The target was a beta/gamma crystallin domain-containing protein from Streptomyces, possibly a single domain of it: MARRLTRPAEDRRAFVIDHVECRGGENFLKIWSHSDGRDSVDCYANRGRTDFGGWWVDRISTGNNDLIYYDENGDSVKIERWHDITFPNRPPKVTAIEIL

The starting binder was a nanobody (VHH): QVQLVESGGGLVQAGGSLRLSCGASGTTFGIRIMGWYRQASGKQRELVASIYRDGGAKYADSVKGRFTISRDNAKNTVYLQMNSLKPEDTAVYYCKAYVIERGVLDYYWGQGTQVTVSS

In silico complex, binder last:
């Protein structure tokens, strides 16, 4: 029987969110963004935080995740799970994201 | 559409106190976050404090312990209690509201109110 291992306390302070393939997961956090004429769609799972690179976000589908995003002005905005949000007028330039 | 109107700005001596108010009108049901920003002459607008619908608040380091944000959800109004004011707090203070309605997130600014702290 494989024993579950606990991580040292230091590993809990700065967990990086899992960047995952978008296929096969309606439960994933899914973010549509653009920068320099390019579009990207990125999927994430599990608690954690990552830099987002300052891309302009066009749409967020939170799936089974509670999200905080951080924009270039220092604002933080929480979007609870099971929301599908668009930003048609003023896409935020997102510098970091966090799944709670 | 949401309209925001700030009030309560003015001239105050260093060490004094001032209370800003921001009333929201229009389609206010979708307001999720309200906050205060300030812009000193020649500088970029910066976050001072923000508050979520459930009362969770965030503060800039420069104002922690001196400023308190609060909101009255029934009146769709956010307040900024500013104590122990310093000349460095001189700025135009703007109210901002983030709104989610019908799956669209957007934000609105107020017109600003001047706060001047004399030494």
């Amino acid at each position: 029987m494989a024993r579950r291992l606990t991580r040292p306390a230091e590993d809990r302070r700065a967990f990086v969110i899992d960047h995952v393939e978008c296929r096969g997961g309606e439960n994933f956090l899914k973010i549509w963004s653009h920068s320099d004429g390019r579009d990207s769609v990125d999927c994430y799972a599990n608690r954690g935080r990552t830099d987002f690179g300052g891309w302009w976000v066009d749409r967020i589908s939170t799936g089974n995740n509670d999200l905080i995003y951080y924009d270039e002005n220092g604002d933080s905005v929480k979007i609870e799970r099971w929301h599908d949000i668009t930003f048609p007028n003023r896409p935020p330039k997102v510098t970091a994201i966090e799944i709670l | 559409q949401v309209q925001l109107v700030e009030s309560g700005g003015g001239l105050v001596q260093a060490g004094g106190s001032l209370r800003l108010s921001c009333g929201a009108s229009g389609t206010t049901f979708g307001i999720r976050i309200m906050g205060w920003y300030r812009q000193a002459s020649g500088k970029q607008r910066e976050l001072v404090a923000s508050i979520y619908r459930d009362g969770g608040a965030k503060y800039a380091d420069s104002v922690k312990g001196r400023f308190t944000i609060s909101r009255d959800n029934a009146k769709n109004t956010v307040y900024l209690q500013m104590n122990s004011l310093k000349p460095e707090d001189t700025a135009v203070y703007y109210c901002k509201a983030y709104v989610i309605e019908r799956g669209v997130l957007d934000y609105y600014w107020g017109q600003g109110t001047q706060v001047t702290v004399s030494s």

The site ran along the target's strands from Ile68 to Thr86 and into the loop reaching Arg90. It offered an acidic Asp75, a hydrophobic patch of Val77, Ile79, Ile85 and Phe87, and backbone open to hydrogen bonding at Thr86. The nanobody met it mainly through CDR3, with help from CDR1, CDR2 and framework Tyr37. Numbering is sequential along each chain, without an antibody scheme.

All structures and binding outcomes here were computed, and none was measured experimentally. Each variant was made from the best design so far, called the reference, and compared with it. Mutations always refer to the binder.

The first variant combined Tyr98His and Leu105Glu in CDR3. Tyr98 had hydrogen-bonded to target Asp75 and lain against Val77, while Leu105 rested on the target's Ile79, Ile85 and Phe87 and paired its backbone with Thr86. The variant came out behind in the prediction, with no reliable binding pose. Burying a charge in a hydrophobic patch is costly, and histidine is shorter than tyrosine, so either mutation could have been responsible.

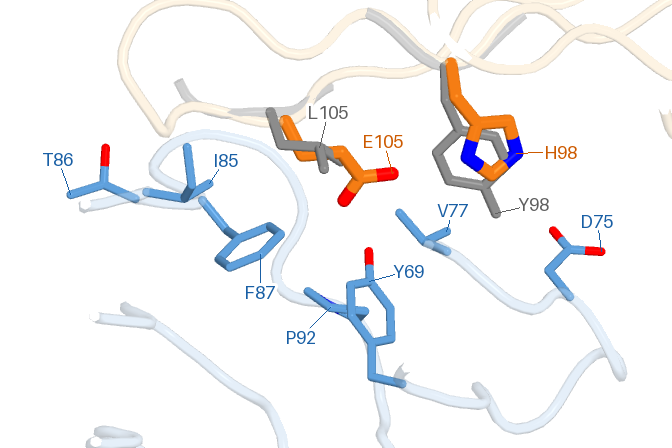
Tyr98His and Leu105Glu laid onto the reference pose near target Asp75, Val77, Ile85 and Phe87, with old side chains gray, new ones orange and target residues blue. Here and below, any dashes link polar atoms that lie close in one sampled model; some don't hold up in repeat predictions, and the text doesn't count them.

Gly103Asn changed a CDR3 residue whose backbone hydrogen-bonded to target Thr86. It was predicted to bind better and became the reference. Asn103 made the same bonds, so the contacts did not explain the gain.

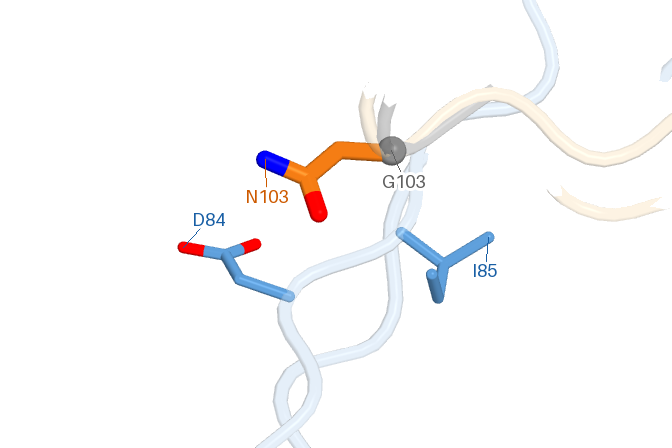
Gly103Asn beside target Asp84 and Ile85.

Tyr98Asp, which removed the ring on target Asp75 and Val77, was paired with Asn103Gly at the backbone link to Thr86. This variant fell far behind in the prediction and could not be placed with confidence. Glycine had supported the pose in the starting design, so the likelier cause was Asp98, a negative charge beside the target's own Asp75.

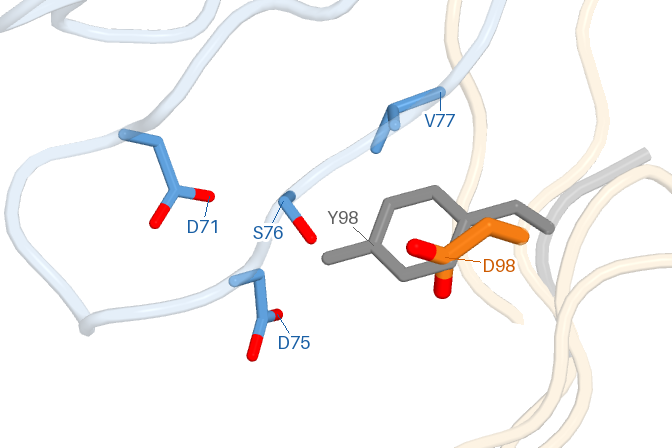
Tyr98Asp laid onto the reference pose near target Asp71, Asp75 and Val77.

Lys58Tyr replaced a CDR2 lysine that, in the reference, only grazed target Gly74 and Ser76. Predicted binding was much worse, and the pose became uncertain. Such light contact did not account for the loss, though the positive charge may have helped near the target's acidic residues.

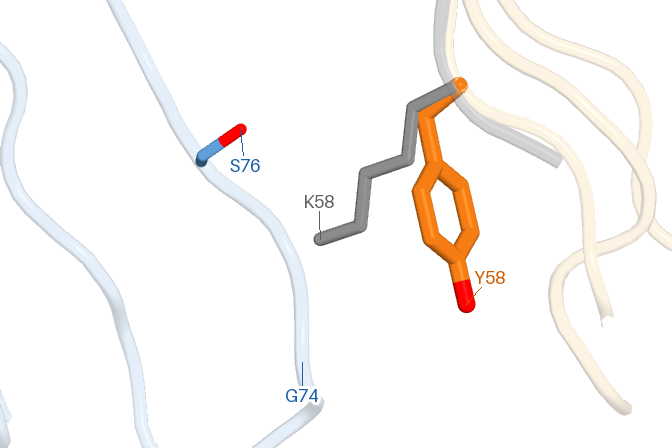
Lys58Tyr laid onto the reference pose by target Gly74 and Ser76.

In CDR3, Lys96His altered the residue that formed a salt bridge with target Asp75. It too came out far behind in the prediction, without a dependable pose. Histidine is shorter and mostly neutral, so it probably could not replace that ion pair.

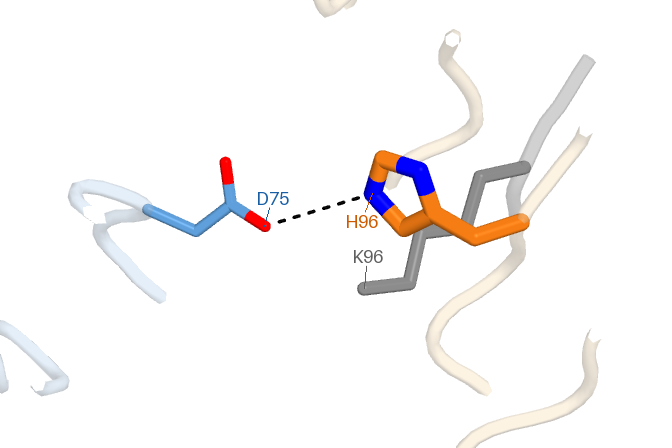
Lys96His near target Asp75.

Ile100Arg exchanged a CDR3 side chain that sat against target Ile85. The variant was predicted to bind much worse, and no convincing complex emerged. A long, charged arginine was presumably a poor substitute at this nonpolar contact.

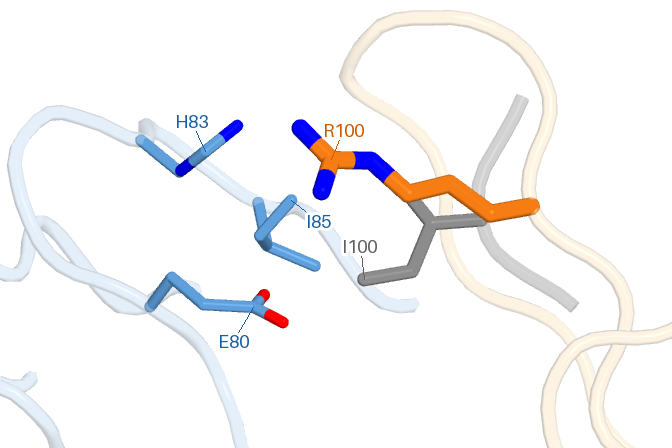
Ile100Arg with target Glu80, His83 and Ile85.

Arg32Tyr in CDR1 came together with Asp54Glu in CDR2. In the reference, Arg32 made a salt bridge with target Glu80 and a hydrogen bond with His83, while Asp54 paired with target Lys78. The prediction put this variant far behind and left its pose unsettled. Tyrosine's bulk or glutamate's extra length might have fitted badly, but the two could not be separated.

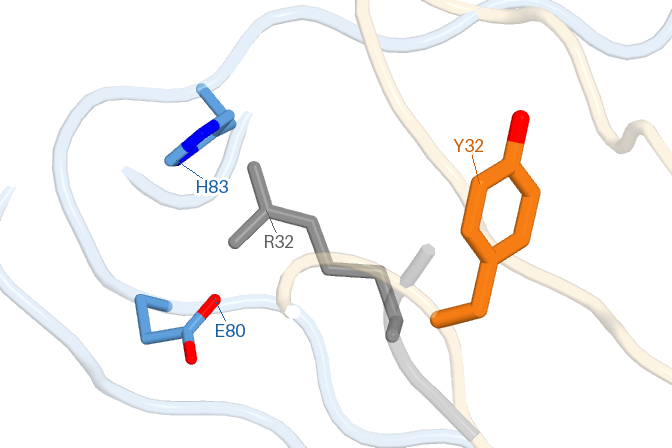
Arg32Tyr laid onto the reference pose near target Glu80 and His83.

Another pair was Tyr52Asp in CDR2 and Val104Ile in CDR3. Tyr52 had hydrogen-bonded to target Ser76 and leaned on Lys78, and Val104 had touched target Pro88. The pair came out ahead in the prediction, and both mutations entered the reference. Ile104 still met Pro88, but Asp52 held no lasting contact, and binder Ile33 slipped off target Val77. Nothing in these contacts explained the improvement.

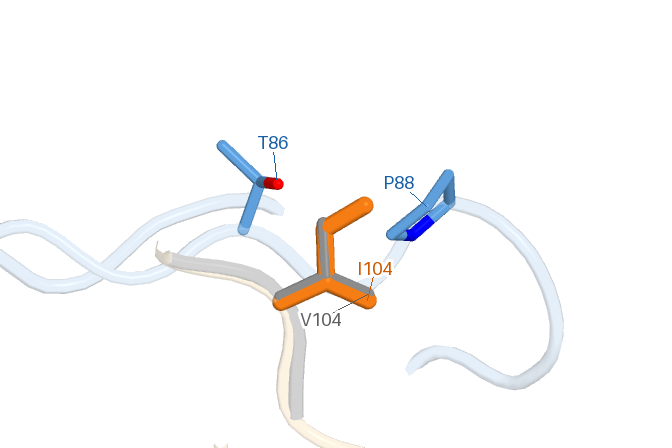
Val104Ile beside target Thr86 and Pro88.

Ile33Thr changed that CDR1 isoleucine, which by then only brushed target Ser76. This variant was predicted to bind better and took over as the reference. Thr33 formed a hydrogen bond to the backbone of Ser76. Threonine keeps isoleucine's branched shape while adding a hydroxyl, which likely suited the exposed backbone of this strand.

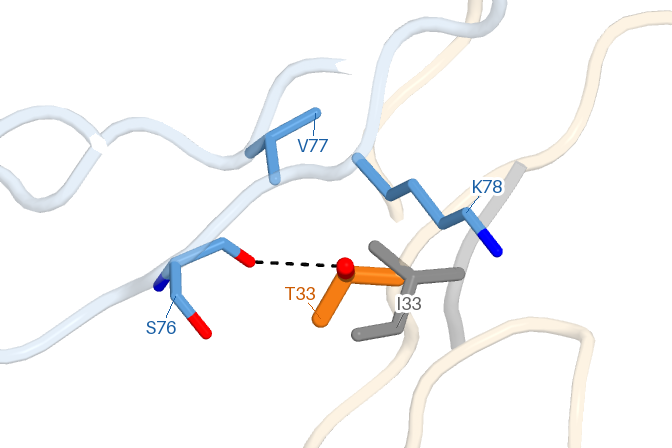
Ile33Thr alongside target Ser76, Val77 and Lys78.

Asp54Glu was then combined with Asp106Asn in CDR3. Asp54 had a salt bridge to target Lys78, and Asp106 had one to target Arg90 plus a hydrogen bond to Asn89. Predicted binding was far worse. Glu54 kept its bridge, whereas Asn106 lost steady contact and binder Leu105 came away from target Ile79. This suggested that the charge at 106 helped anchor the loop, although neither mutation was tested alone.

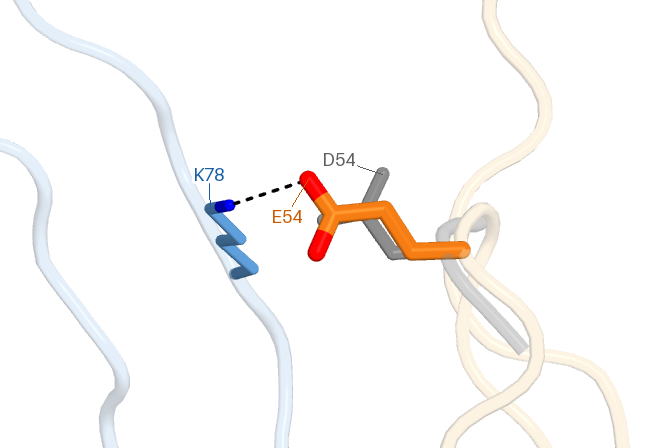
Asp54Glu with target Lys78.

The next variant joined Arg32Ala, removing the salt bridge to target Glu80, with Asp52Tyr, at a position that had no stable partner. It came out ahead in the prediction and became the reference. Ala32 made only glancing contact with target Val77 and Lys78. The restored Tyr52 lay across target Ile68, Ser76 and Lys78 and hydrogen-bonded to Ser76. That broader contact may have helped, though the gain could not be assigned to either mutation. The Glu80 bridge was evidently dispensable in this setting.

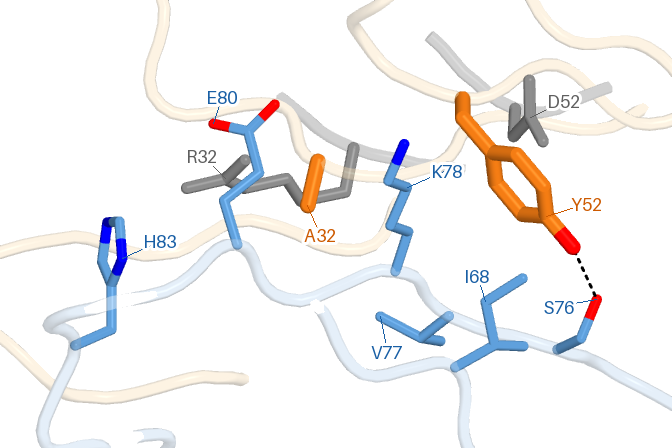
Arg32Ala and Asp52Tyr with target Ile68, Ser76, Lys78 and Glu80.

Tyr98Asp and Asn103Gly were tried again on this reference, where Tyr98 still engaged target Asp75 and Val77 and Asn103 still bonded to Thr86. Once more the variant was predicted to bind much worse and lacked a trustworthy pose. The intervening changes had apparently not offset the missing ring or the likely repulsion from Asp75.

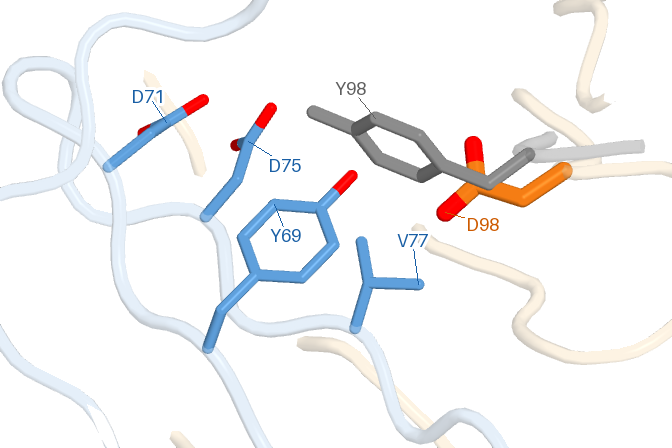
Tyr98Asp near target Tyr69, Asp71, Asp75 and Val77.

Tyr52Glu, on its own, replaced the ring covering target Ile68, Ser76 and Lys78. It came out behind in the prediction. Glu52 scarcely reached Ser76 and Lys78, and formed no salt bridge with the lysine. Tyrosine's packing and hydrogen bond probably mattered in this reference, but the earlier gain by a variant carrying Asp52 cautioned against treating them as essential.

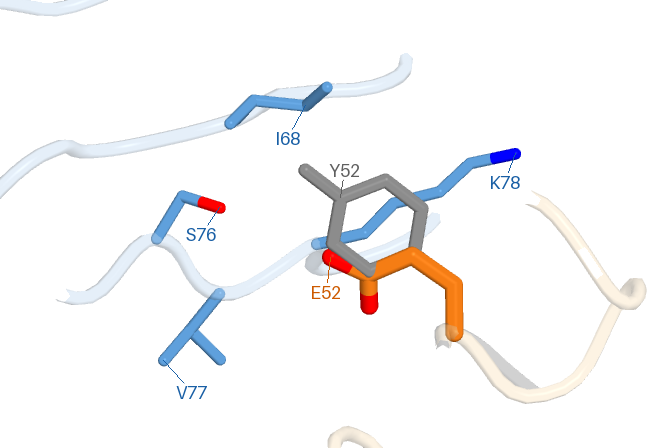
Tyr52Glu facing target Ile68, Ser76, Val77 and Lys78.

Tyr98Ile and Leu105Thr together altered the contacts with target Asp75 and Val77 and with the Ile79, Ile85 and Phe87 patch. The prediction placed this variant far behind, with no well-defined pose. Isoleucine cannot supply tyrosine's hydrogen bond, and threonine is smaller and more polar than leucine, so either could have loosened the interface.

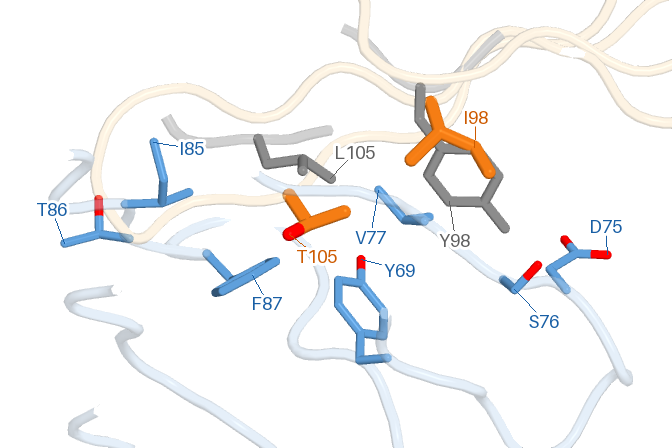
Tyr98Ile and Leu105Thr laid onto the reference pose near target Asp75, Val77, Ile85 and Phe87.

Asn103Gly was then made alone, at the backbone link to target Thr86. It came out about level in the prediction, and the reference kept Asn103. Glycine preserved the hydrogen bonds, so asparagine's earlier advantage seemed to depend on the surrounding sequence. The result also pointed to Tyr98Asp as the damaging member of their pair.

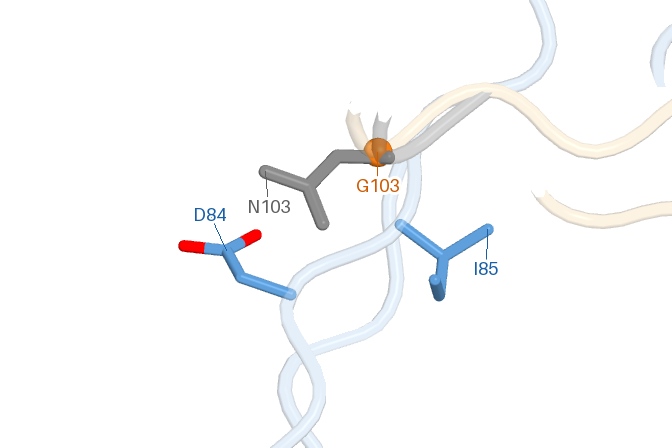
Asn103Gly beside target Asp84 and Ile85.

Ile104Val shortened the side chain resting on target Pro88. Predicted binding was essentially unchanged, and Ile104 stayed. Valine reached Pro88 as well, suggesting that the extra carbon added little.

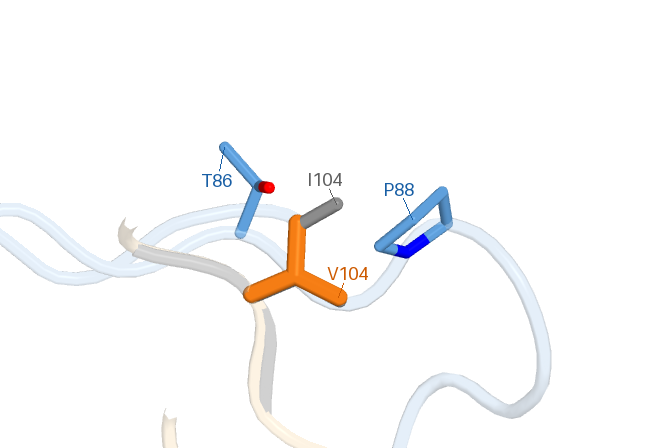
Ile104Val beside target Thr86 and Pro88.

The best design carried Arg32Ala, Ile33Thr, Gly103Asn and Val104Ile, and was predicted to bind far better than the start: QVQLVESGGGLVQAGGSLRLSCGASGTTFGIATMGWYRQASGKQRELVASIYRDGGAKYADSVKGRFTISRDNAKNTVYLQMNSLKPEDTAVYYCKAYVIERNILDYYWGQGTQVTVSS

Its modelled interface was confident, with Thr33 now hydrogen-bonded to the backbone of target Lys78 instead of Ser76.

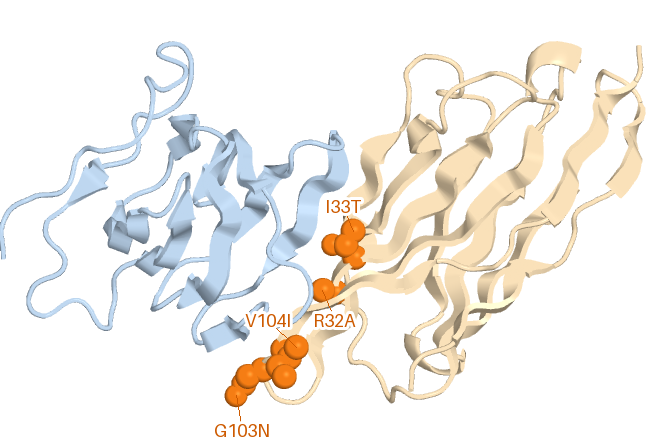
The final complex, with the target pale blue, the binder pale orange and side chains that differ from the start as orange spheres.

Overall, the predictions favored surrounding target Asp75 with a positive charge and hydrogen-bond donors, supplied by binder Lys96, Tyr98 and Tyr37. They favored nonpolar Ile100 and Leu105 on the patch around target Ile85, backbone pairing with Thr86, and aspartates at binder positions 54 and 106 facing target Lys78 and Arg90. The support for positions 54, 105 and 106 came only from paired mutations, and Tyr37 was never varied.

Along the target's Ser76 to Lys78 strand, the preferred binder had a small hydroxyl side chain at 33 and, with Ala32 present, a tyrosine at 52. Position 103 accepted glycine or asparagine, and 104 valine or isoleucine. The predictions argued against an acid at 98, arginine at 100, and replacing Lys96 with histidine or Lys58 with tyrosine, even though Lys58 made little direct contact.